Edits to an antibody Fv against a divergent AAA domain protein

The target was a divergent AAA domain protein from Bacillota.

Target sequence: MVDDVYKEVIAFANTNGGVIYIGYDNNGNSIGIDDVDATYTRLTNGIRDAISPDVTMFVHYTLQENKTIRVDVKEGSYKPYYLKTKGLKPSGVYVRQGASLAQA

Starting Fv, with heavy (H:) and light (L:) chains each numbered sequentially: VH: EVQLVESGGGLVQPGGSLRLSCAASGFTFDDYWIHWVRQAPGKGLEWVARIDPILGDTRYADSVKGRFTISADTSKNTAYLQMNSLRAEDTAVYYCSRKKVFYVPKLDVWGQGTLVTVSS VL: DIQMTQSPSSLSASVGDRVTITCRASQDVNLNVAWYQQKPGKAPKLLIYSASSLQSGVPSRFSGSRSGTDFTLTISSLQPEDFATYYCQQNYQTPWTFGQGTKVEIK

Backbone model:
């Protein structure tokens, strides 16, 4: 299953929060991101624009020295959060089950 | 199902212009950056350019900077490579490929390529 | 720019042989190396990404490894369909760069 980063943010915001790592493989090895600055800009704009209600005050981004991105997601105050393109319905709402996930 | 199809190649004189298209189908175009990679006859692969179709952010190889412009139209699921001031050394098969945003870099799907020949 | 020096440029082998192709990066590229197979008249096909990860649908006889800036593609038992040209690629930073290729021919 290929995880969408936006769906992971939604899932954490709808539950107890969590951390997303961009630039790690499934074994926890740092791989790094090509064009990390461009990827960071795409990520911050994408999360802001794709998710409703506004999630931005519950999300913190850290550019790490190993060319990876850490995304800290707090539990949101205005649940449920959902993908704007799907609307407020089961297909657009995500929840987290189990351990946090690092994206490779 | 997942497909990239290049078009727009042909024979052009030195100093001429050509626009290539890379039409995407079977996947969410917005989730990917589009790359162009070329291969001169009998030679190896050379990366040319890439674009983030959502933000318009671009990168170019030094060999094409100032002459080539990559662009995208998300409403048409298509990327373009505008090639100006063409030279003989630009003769190649041009492939487009995709790289998923936020994931480890890899070019997992390629088109079949379109041939550009720059000759008098 | 990061240079990828690939060797050998060509080799001859028989079906069943173990084949090893190497690629050296001119600087650290972490694990950001991919390997592609290309047959005449066809687009490249991704085999290995992130130095050692096997792309979906690629036979398990293909493997990749890393030691520092040296990267290796191994075919454990060469099959008739494996006669092709192989390219390494760094995707650590733009411009992305490819090795010059290794042509694997029938002996």
């Amino acid at each position: 299953m290929v995880d969408d980063v936006y769906k992971e943010v939604i899932a954490f915001a709808n539950t107890n929060g969590g951390v997303i790592y961009i630039g790690y493989d499934n074994n926890g090895n740092s791989i790094g991101i090509d064009d990390v600055d461009a990827t960071y800009t795409r990520l911050t704009n994408g999360i802001r624009d794709a998710i409703s209600p506004d999630v931005t005050m519950f999300v913190h981004y850290t550019l790490q020295e190993n060319k990876t991105i850490r995304v800290d997601v707090k539990e949101g105050s205005y649940k449920p959060y959902y993908l704007k393109t799907k609307g407020l319905k089961p297909s657009g709402v995500y929840v987290r089950q189990g351990a946090s996930l690092a994206q490779a | 199902e997942v497909q990239l199809v290049e078009s727009g190649g042909g024979l052009v004189q030195p100093g001429g212009s050509l626009r290539l298209s890379c039409a995407a189908s079977g996947f969410t175009f917005d989730d990917y950056w589009i790359h162009w990679v070329r291969q001169a006859p009998g030679k190896g692969l050379e990366w040319v350019a890439r674009i983030d179709p959502i933000l318009g952010d671009t990168r170019y190889a030094d060999s094409v900077k100032g002459r080539f412009t990559i662009s995208a139209d998300t409403s048409k699921n298509t990327a373009y490579l505008q090639m100006n001031s063409l030279r003989a050394e630009d003769t190649a098969v041009y492939y487009c490929s995709r790289k998923k945003v936020f994931y480890v870099p890899k070019l997992d799907v390629w088109g079949q390529g379109t041939l550009v020949t720059v000759s008098s | 720019d990061i240079q990828m020096t690939q060797s050998p440029s060509s080799l001859s082998a028989s079906v069943g042989d173990r084949v090893t192709i190497t690629c050296r990066a001119s600087q650290d590229v972490n694990l950001n190396v991919a390997w592609y197979q290309q047959k005449p008249g066809k687009a490249p096909k991704l085999l290995i990404y992130s130095a050692s990860s096997l792309q979906s649908g690629v036979p398990s006889r293909f493997s990749g490894s890393r030691s520092g800036t040296d990267f290796t593609l191994t075919i454990s038992s060469l099959q008739p369909e494996d006669f092709a040209t192989y390219y390494c690629q760094q995707n650590y930073q733009t411009p992305w760069t490819f090795g010059q290729g290794t042509k694997v021919e029938i002996k």

All structures and effects on binding described here were computed, not measured.

The first design carried L:Asn30Arg in CDR-L1, and the modelled interaction was essentially unchanged. The asparagine had hydrogen-bonded to the backbone of target Ser30 and Ile31, whereas the arginine only grazed target Ile31 and Asn66. The contacts did not explain why that loss cost so little. The starting Fv remained the reference.

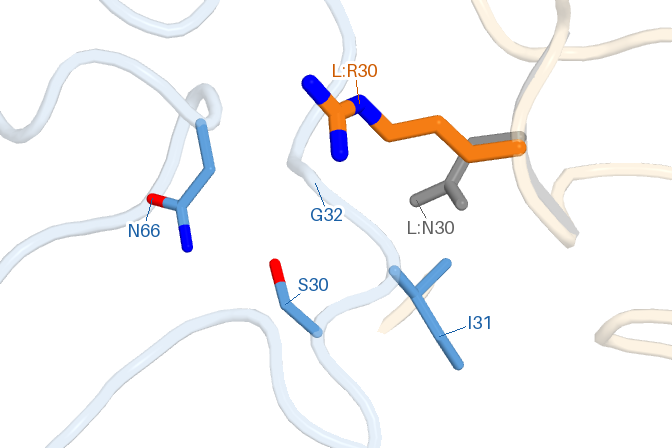
L:Asn30Arg with target Ser30, Ile31, Gly32 and Asn66, showing the old side chain in gray, the new in orange and target residues in blue. Only one of the repeated predictions is pictured each time, with dashes for its possible hydrogen bonds; only those that persist from model to model count as bonds in the text.

H:Ile54Met, in CDR-H2, made no real difference to the modelled interaction. Both side chains lay against Arg42 on a target helix, so either hydrophobic shape seemed able to cover the arginine. The edit was not kept.

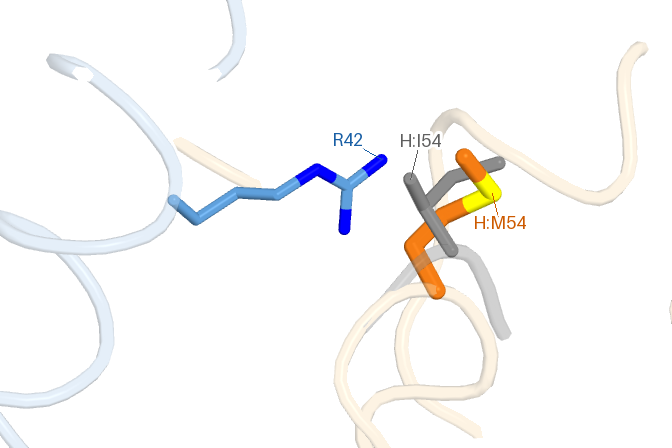
H:Ile54Met beside target Arg42.

With H:Asp57Asn, in the same loop, the modelled interaction got stronger. Old and new side chains both merely brushed target Ala38, and H:Asp52 stopped packing against target Arg42, so direct contacts did not account for the gain. Removing a negative charge near the target's acidic Asp34 and Asp35 may have helped. This design became the reference.

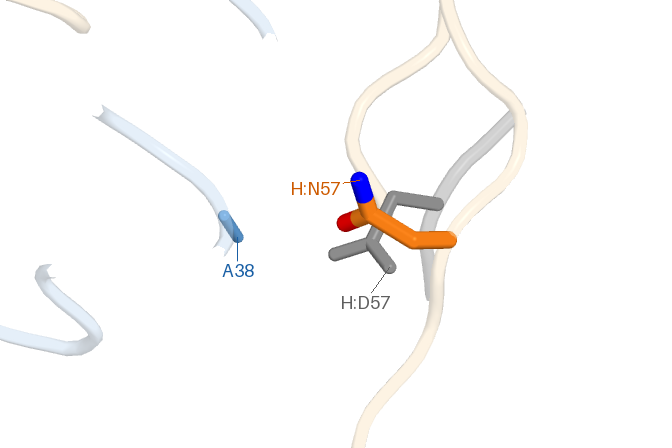
H:Asp57Asn beside target Ala38.

H:Arg50Tyr + H:Arg59Asn + H:Val101Met weakened the modelled interaction greatly. Both CDR-H2 arginines had formed salt bridges to target Asp35; the tyrosine offered a hydrogen bond and packing instead, and the asparagine hardly reached it. In CDR-H3, the methionine kept the valine's contact with target Arg42 and added Val2. Losing both charge partners of Asp35 was the likeliest cause, though the edits were not separated. All were dropped.

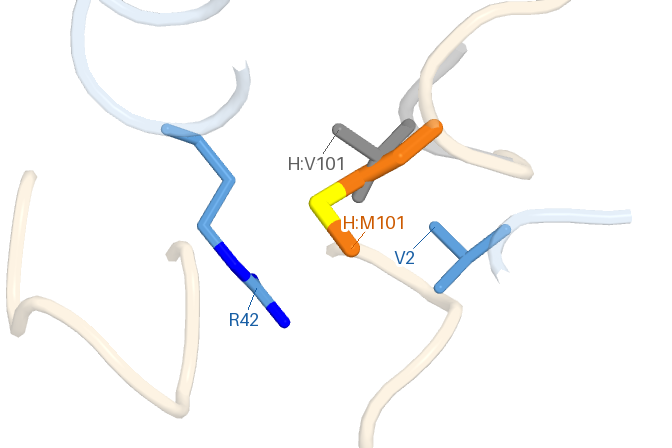
H:Val101Met with target Val2 and Arg42.

Next came H:Leu55Met + H:Pro105Arg + L:Asn30Arg, which strengthened the modelled interaction. In CDR-H2, the methionine lay on target Arg42 and Asn45, where leucine had covered Thr41 and Arg42. In CDR-H3, the proline had simply rested on target Asp34; the arginine packed on Ile33 and Asp34 and hydrogen-bonded to the backbone of Ile31 and Gly32, a good use of a long donor beside an exposed loop. This time L:Arg30 hydrogen-bonded to target Ser30 and the Asn66 backbone and packed on Ile31, while L:Tyr92 let go of target Lys67. No single edit could be credited, and all three entered the reference.

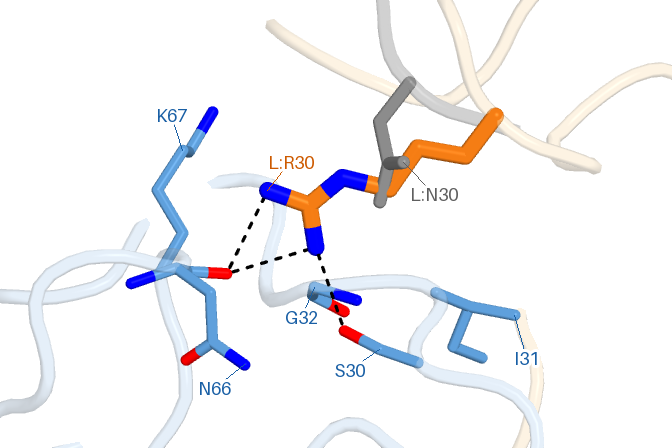
L:Asn30Arg with target Ser30, Ile31, Gly32, Asn66 and Lys67.

The modelled interaction became much weaker with L:Arg30Tyr. The tyrosine found no stable contact, giving up the arginine's hold on target Ser30, Ile31 and Asn66. A stiff ring probably fitted between these loops less well than asparagine or arginine could. The arginine stayed.

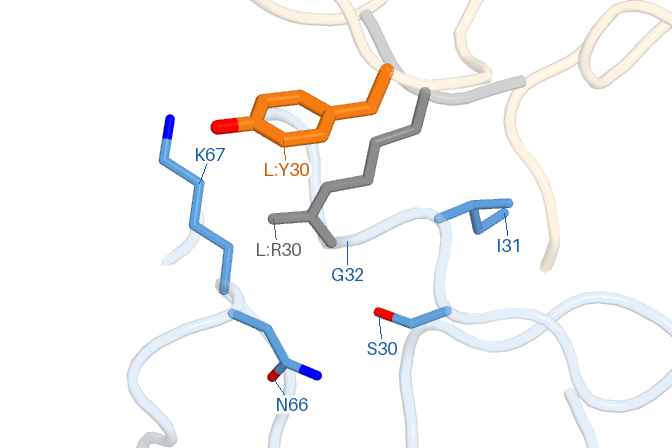
L:Arg30Tyr with target Ser30, Ile31, Gly32, Asn66 and Lys67.

H:Asp52Trp + H:Arg105His + L:Arg30Thr also left the modelled interaction far weaker. The complex could not be placed reliably, so the new contacts were unknown. The edits removed the salt bridge from H:Asp52 in CDR-H2 to target Arg42, along with both arginines that hydrogen-bonded to the target loop spanning Ser30 to Asp34. Any of these losses could have mattered, and the design was discarded.

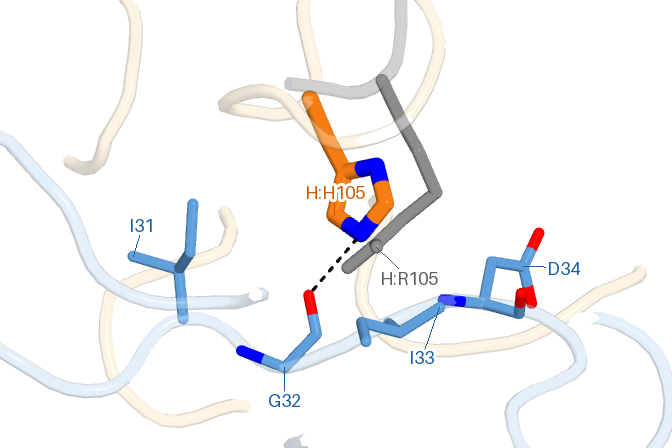
H:Arg105His with target Ile31, Gly32, Ile33 and Asp34.

H:Val104Ala, in CDR-H3, sharply weakened the modelled interaction. The valine had packed against target Asp25 and Ile31, but alanine scarcely reached Ile31. Its lone methyl group presumably left this spot underfilled, and valine was retained.

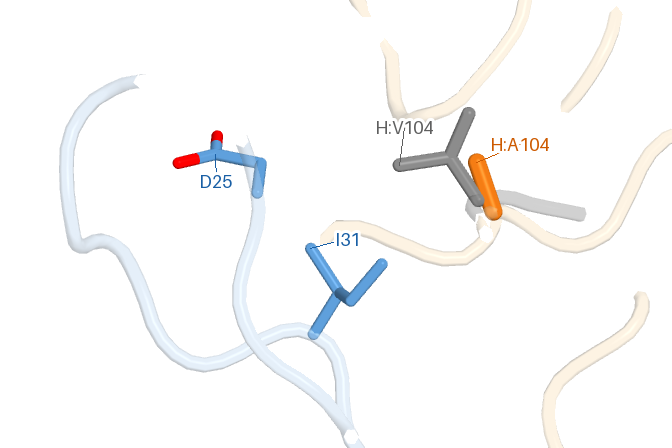
H:Val104Ala with target Asp25 and Ile31.

For H:Arg59Ser + H:Tyr103Phe + H:Arg105Ile, the modelled interaction was much weaker. Serine lost the salt bridge to target Asp35. Isoleucine still touched target Asp34, but its side chain could not supply the arginine's hydrogen bonds to the Ile31 and Gly32 backbone. Neither aromatic residue at H:103 in CDR-H3 made a lasting contact, which cast suspicion on the two lost arginines. The reference stood.

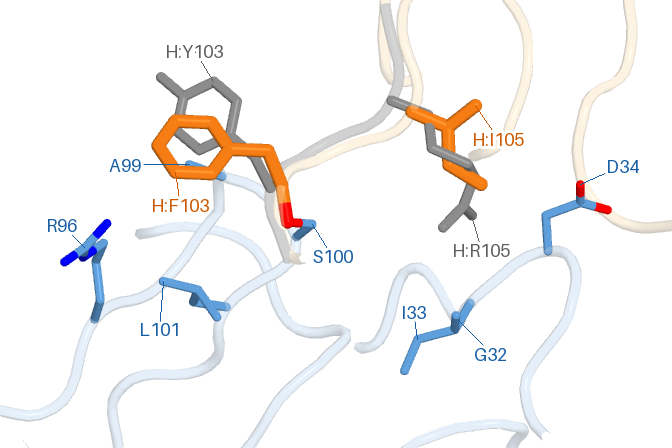
H:Arg105Ile and H:Tyr103Phe with target residues including Gly32, Ile33, Asp34 and Arg96.

H:Arg105Gln on its own gave a weaker modelled interaction. Glutamine packed on target Asp34 but lost Ile33 and the backbone hydrogen bonds, and new light-chain contacts with target Gly32 and Lys67 did not compensate. Polarity alone seemed insufficient here without arginine's reach and charge, so the edit was set aside.

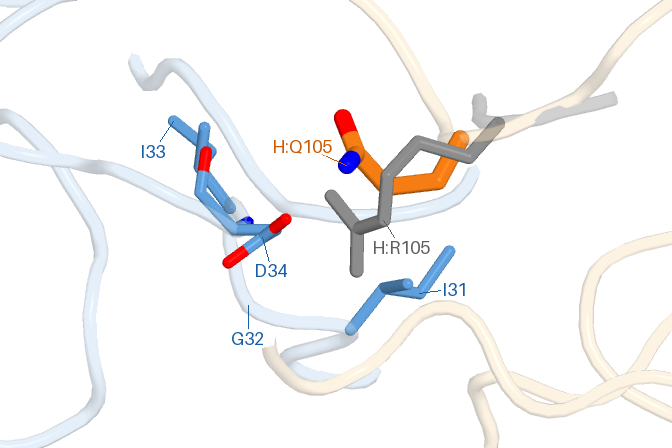
H:Arg105Gln with target Ile31, Gly32, Ile33 and Asp34.

A weaker modelled interaction also followed H:Arg50Val + H:Arg105Glu + L:Leu31Phe. Valine gave up the salt bridge to target Asp35. Glutamate traded the arginine's contacts for a hydrogen bond to the backbone of target Asp34, putting one acid beside another. In CDR-L1, phenylalanine covered target Asn29 and Ile31 as leucine had. The charge changes were the more plausible cause, and none of the edits was kept.

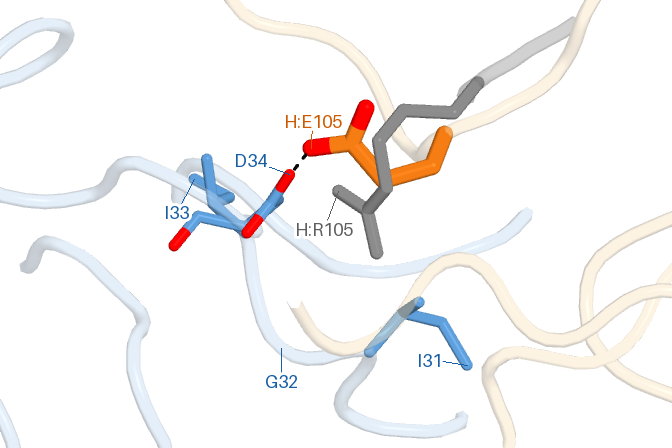
H:Arg105Glu with target Ile31, Gly32, Ile33 and Asp34.

H:Val101Thr weakened the modelled interaction. Threonine stayed against target Arg42 and gained a hydrogen bond to Asp3, but lost the valine's packing on Val2. Since the two side chains are similar in shape, this suggested that nonpolar contact was worth more here than the added bond. Valine stayed.

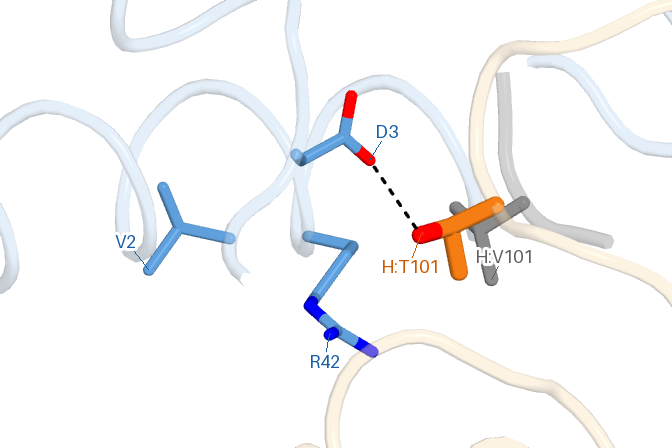
H:Val101Thr with target Val2, Asp3 and Arg42.

With H:Lys99Arg, in CDR-H3, the modelled interaction grew stronger. Both residues formed a salt bridge to target Asp34, though the broad guanidinium group may have met the carboxylate with better geometry. Nearby, H:Arg105 lost its hydrogen bond to the target Ile31 backbone but now also formed a salt bridge to Asp34. This design became the reference.

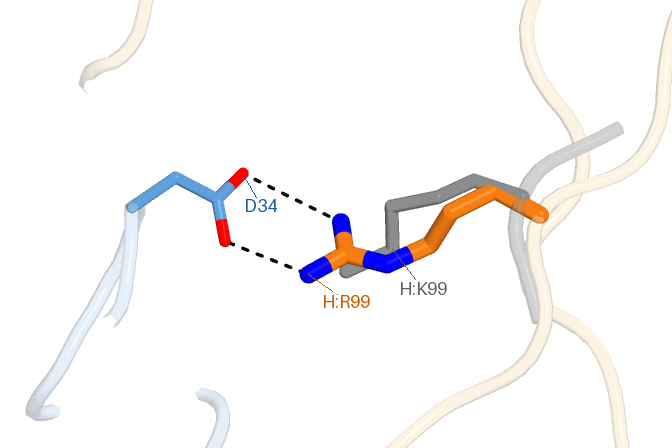
H:Lys99Arg beside target Asp34.

H:Arg105Gln, tried on this new reference, made the modelled interaction far weaker. Glutamine preserved the hydrogen bond to the target Gly32 backbone and the packing on Ile33, but lost both the packing and the salt bridge at Asp34. L:Arg30 also slipped from target Ile31 and Asn66. The result pointed to the positive charge as an important part of this position's role, and arginine was kept.

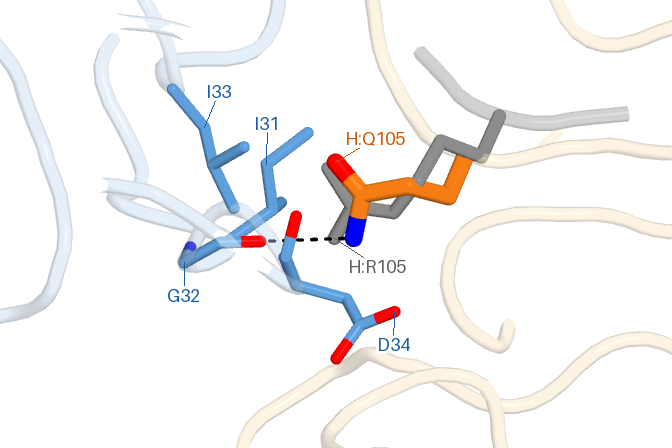
H:Arg105Gln with target Ile31, Gly32, Ile33 and Asp34.

The modelled interaction got weaker with H:Val104Arg. Arginine kept the valine's packing on target Asp25 and Ile31 and added a hydrogen bond to Asn26, so the contacts offered no clear reason. Taken with the alanine result, it suggested a site suited to a compact hydrophobic group, where a long charged one is costly to confine. The reference was unchanged.

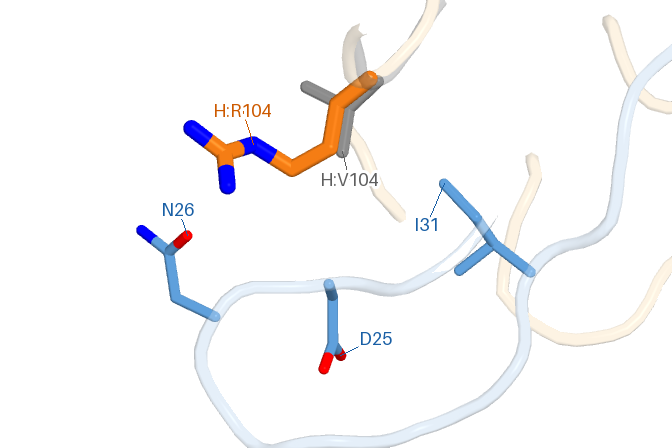
H:Val104Arg with target Asp25, Asn26 and Ile31.

H:Met55Gln + H:Arg99His + L:Asn32Glu produced a far weaker modelled interaction, with no dependable arrangement of the complex. Previously, the methionine had packed on target Arg42 and Asn45, the arginine had paired with Asp34, and the CDR-L1 asparagine had packed on Ile31 and hydrogen-bonded to its backbone. Removing a positive charge and adding a negative one near an acidic loop was plausibly harmful, but the blame could not be divided. These edits were dropped.

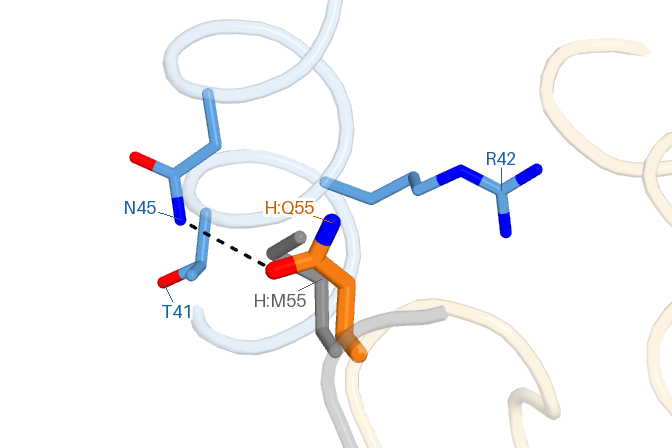
H:Met55Gln with target Thr41, Arg42 and Asn45.

The best design overall carried H:Leu55Met + H:Asp57Asn + H:Lys99Arg + H:Pro105Arg + L:Asn30Arg. Its modelled interaction was far stronger than that of the starting Fv, and its interface was predicted with confidence.

Final sequence: VH: EVQLVESGGGLVQPGGSLRLSCAASGFTFDDYWIHWVRQAPGKGLEWVARIDPIMGNTRYADSVKGRFTISADTSKNTAYLQMNSLRAEDTAVYYCSRRKVFYVRKLDVWGQGTLVTVSS VL: DIQMTQSPSSLSASVGDRVTITCRASQDVRLNVAWYQQKPGKAPKLLIYSASSLQSGVPSRFSGSRSGTDFTLTISSLQPEDFATYYCQQNYQTPWTFGQGTKVEIK

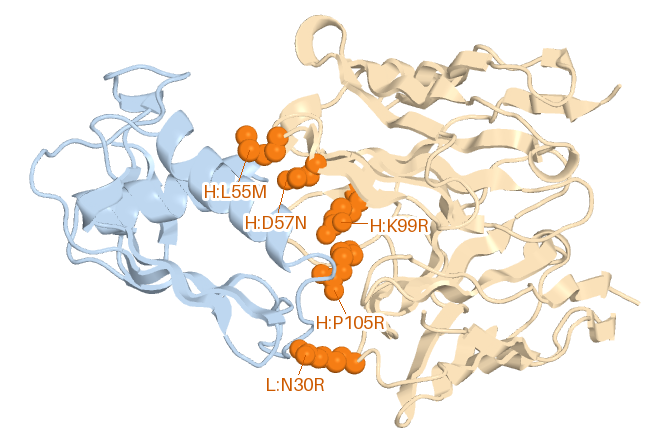
The final complex, with the target in pale blue, the binder in pale orange and side chains that differ from the start as orange spheres.

Above all, the predictions favored positive charge facing the target's acidic loop: arginines at H:99 and H:105 for Asp34, and at H:50 and H:59 for Asp35, although the latter pair was only changed alongside other edits. Along the same loop they favored hydrogen-bond donors, with L:Arg30 reaching target Ser30 and neighbouring Asn66, L:Asn32 the Ile31 backbone and H:Arg105 the Gly32 backbone. At H:57, a neutral amide was preferred to an acid.

Elsewhere the predictions favored well-fitted nonpolar side chains, with valine at H:101 against target Val2 and Arg42 and at H:104 against Asp25 and Ile31. Target Arg42 was paired with H:Asp52 and covered by isoleucine or methionine at H:54 and methionine at H:55. H:Phe102, never varied, packed among target Val2, Val5, Ile22, Thr39, Arg42 and Leu43. The changes to avoid, on these predictions, were removing the arginines around target Asp34 and Asp35, placing tyrosine at L:30, shrinking H:104, and trading either CDR-H3 valine for a polar side chain, even one that added a hydrogen bond.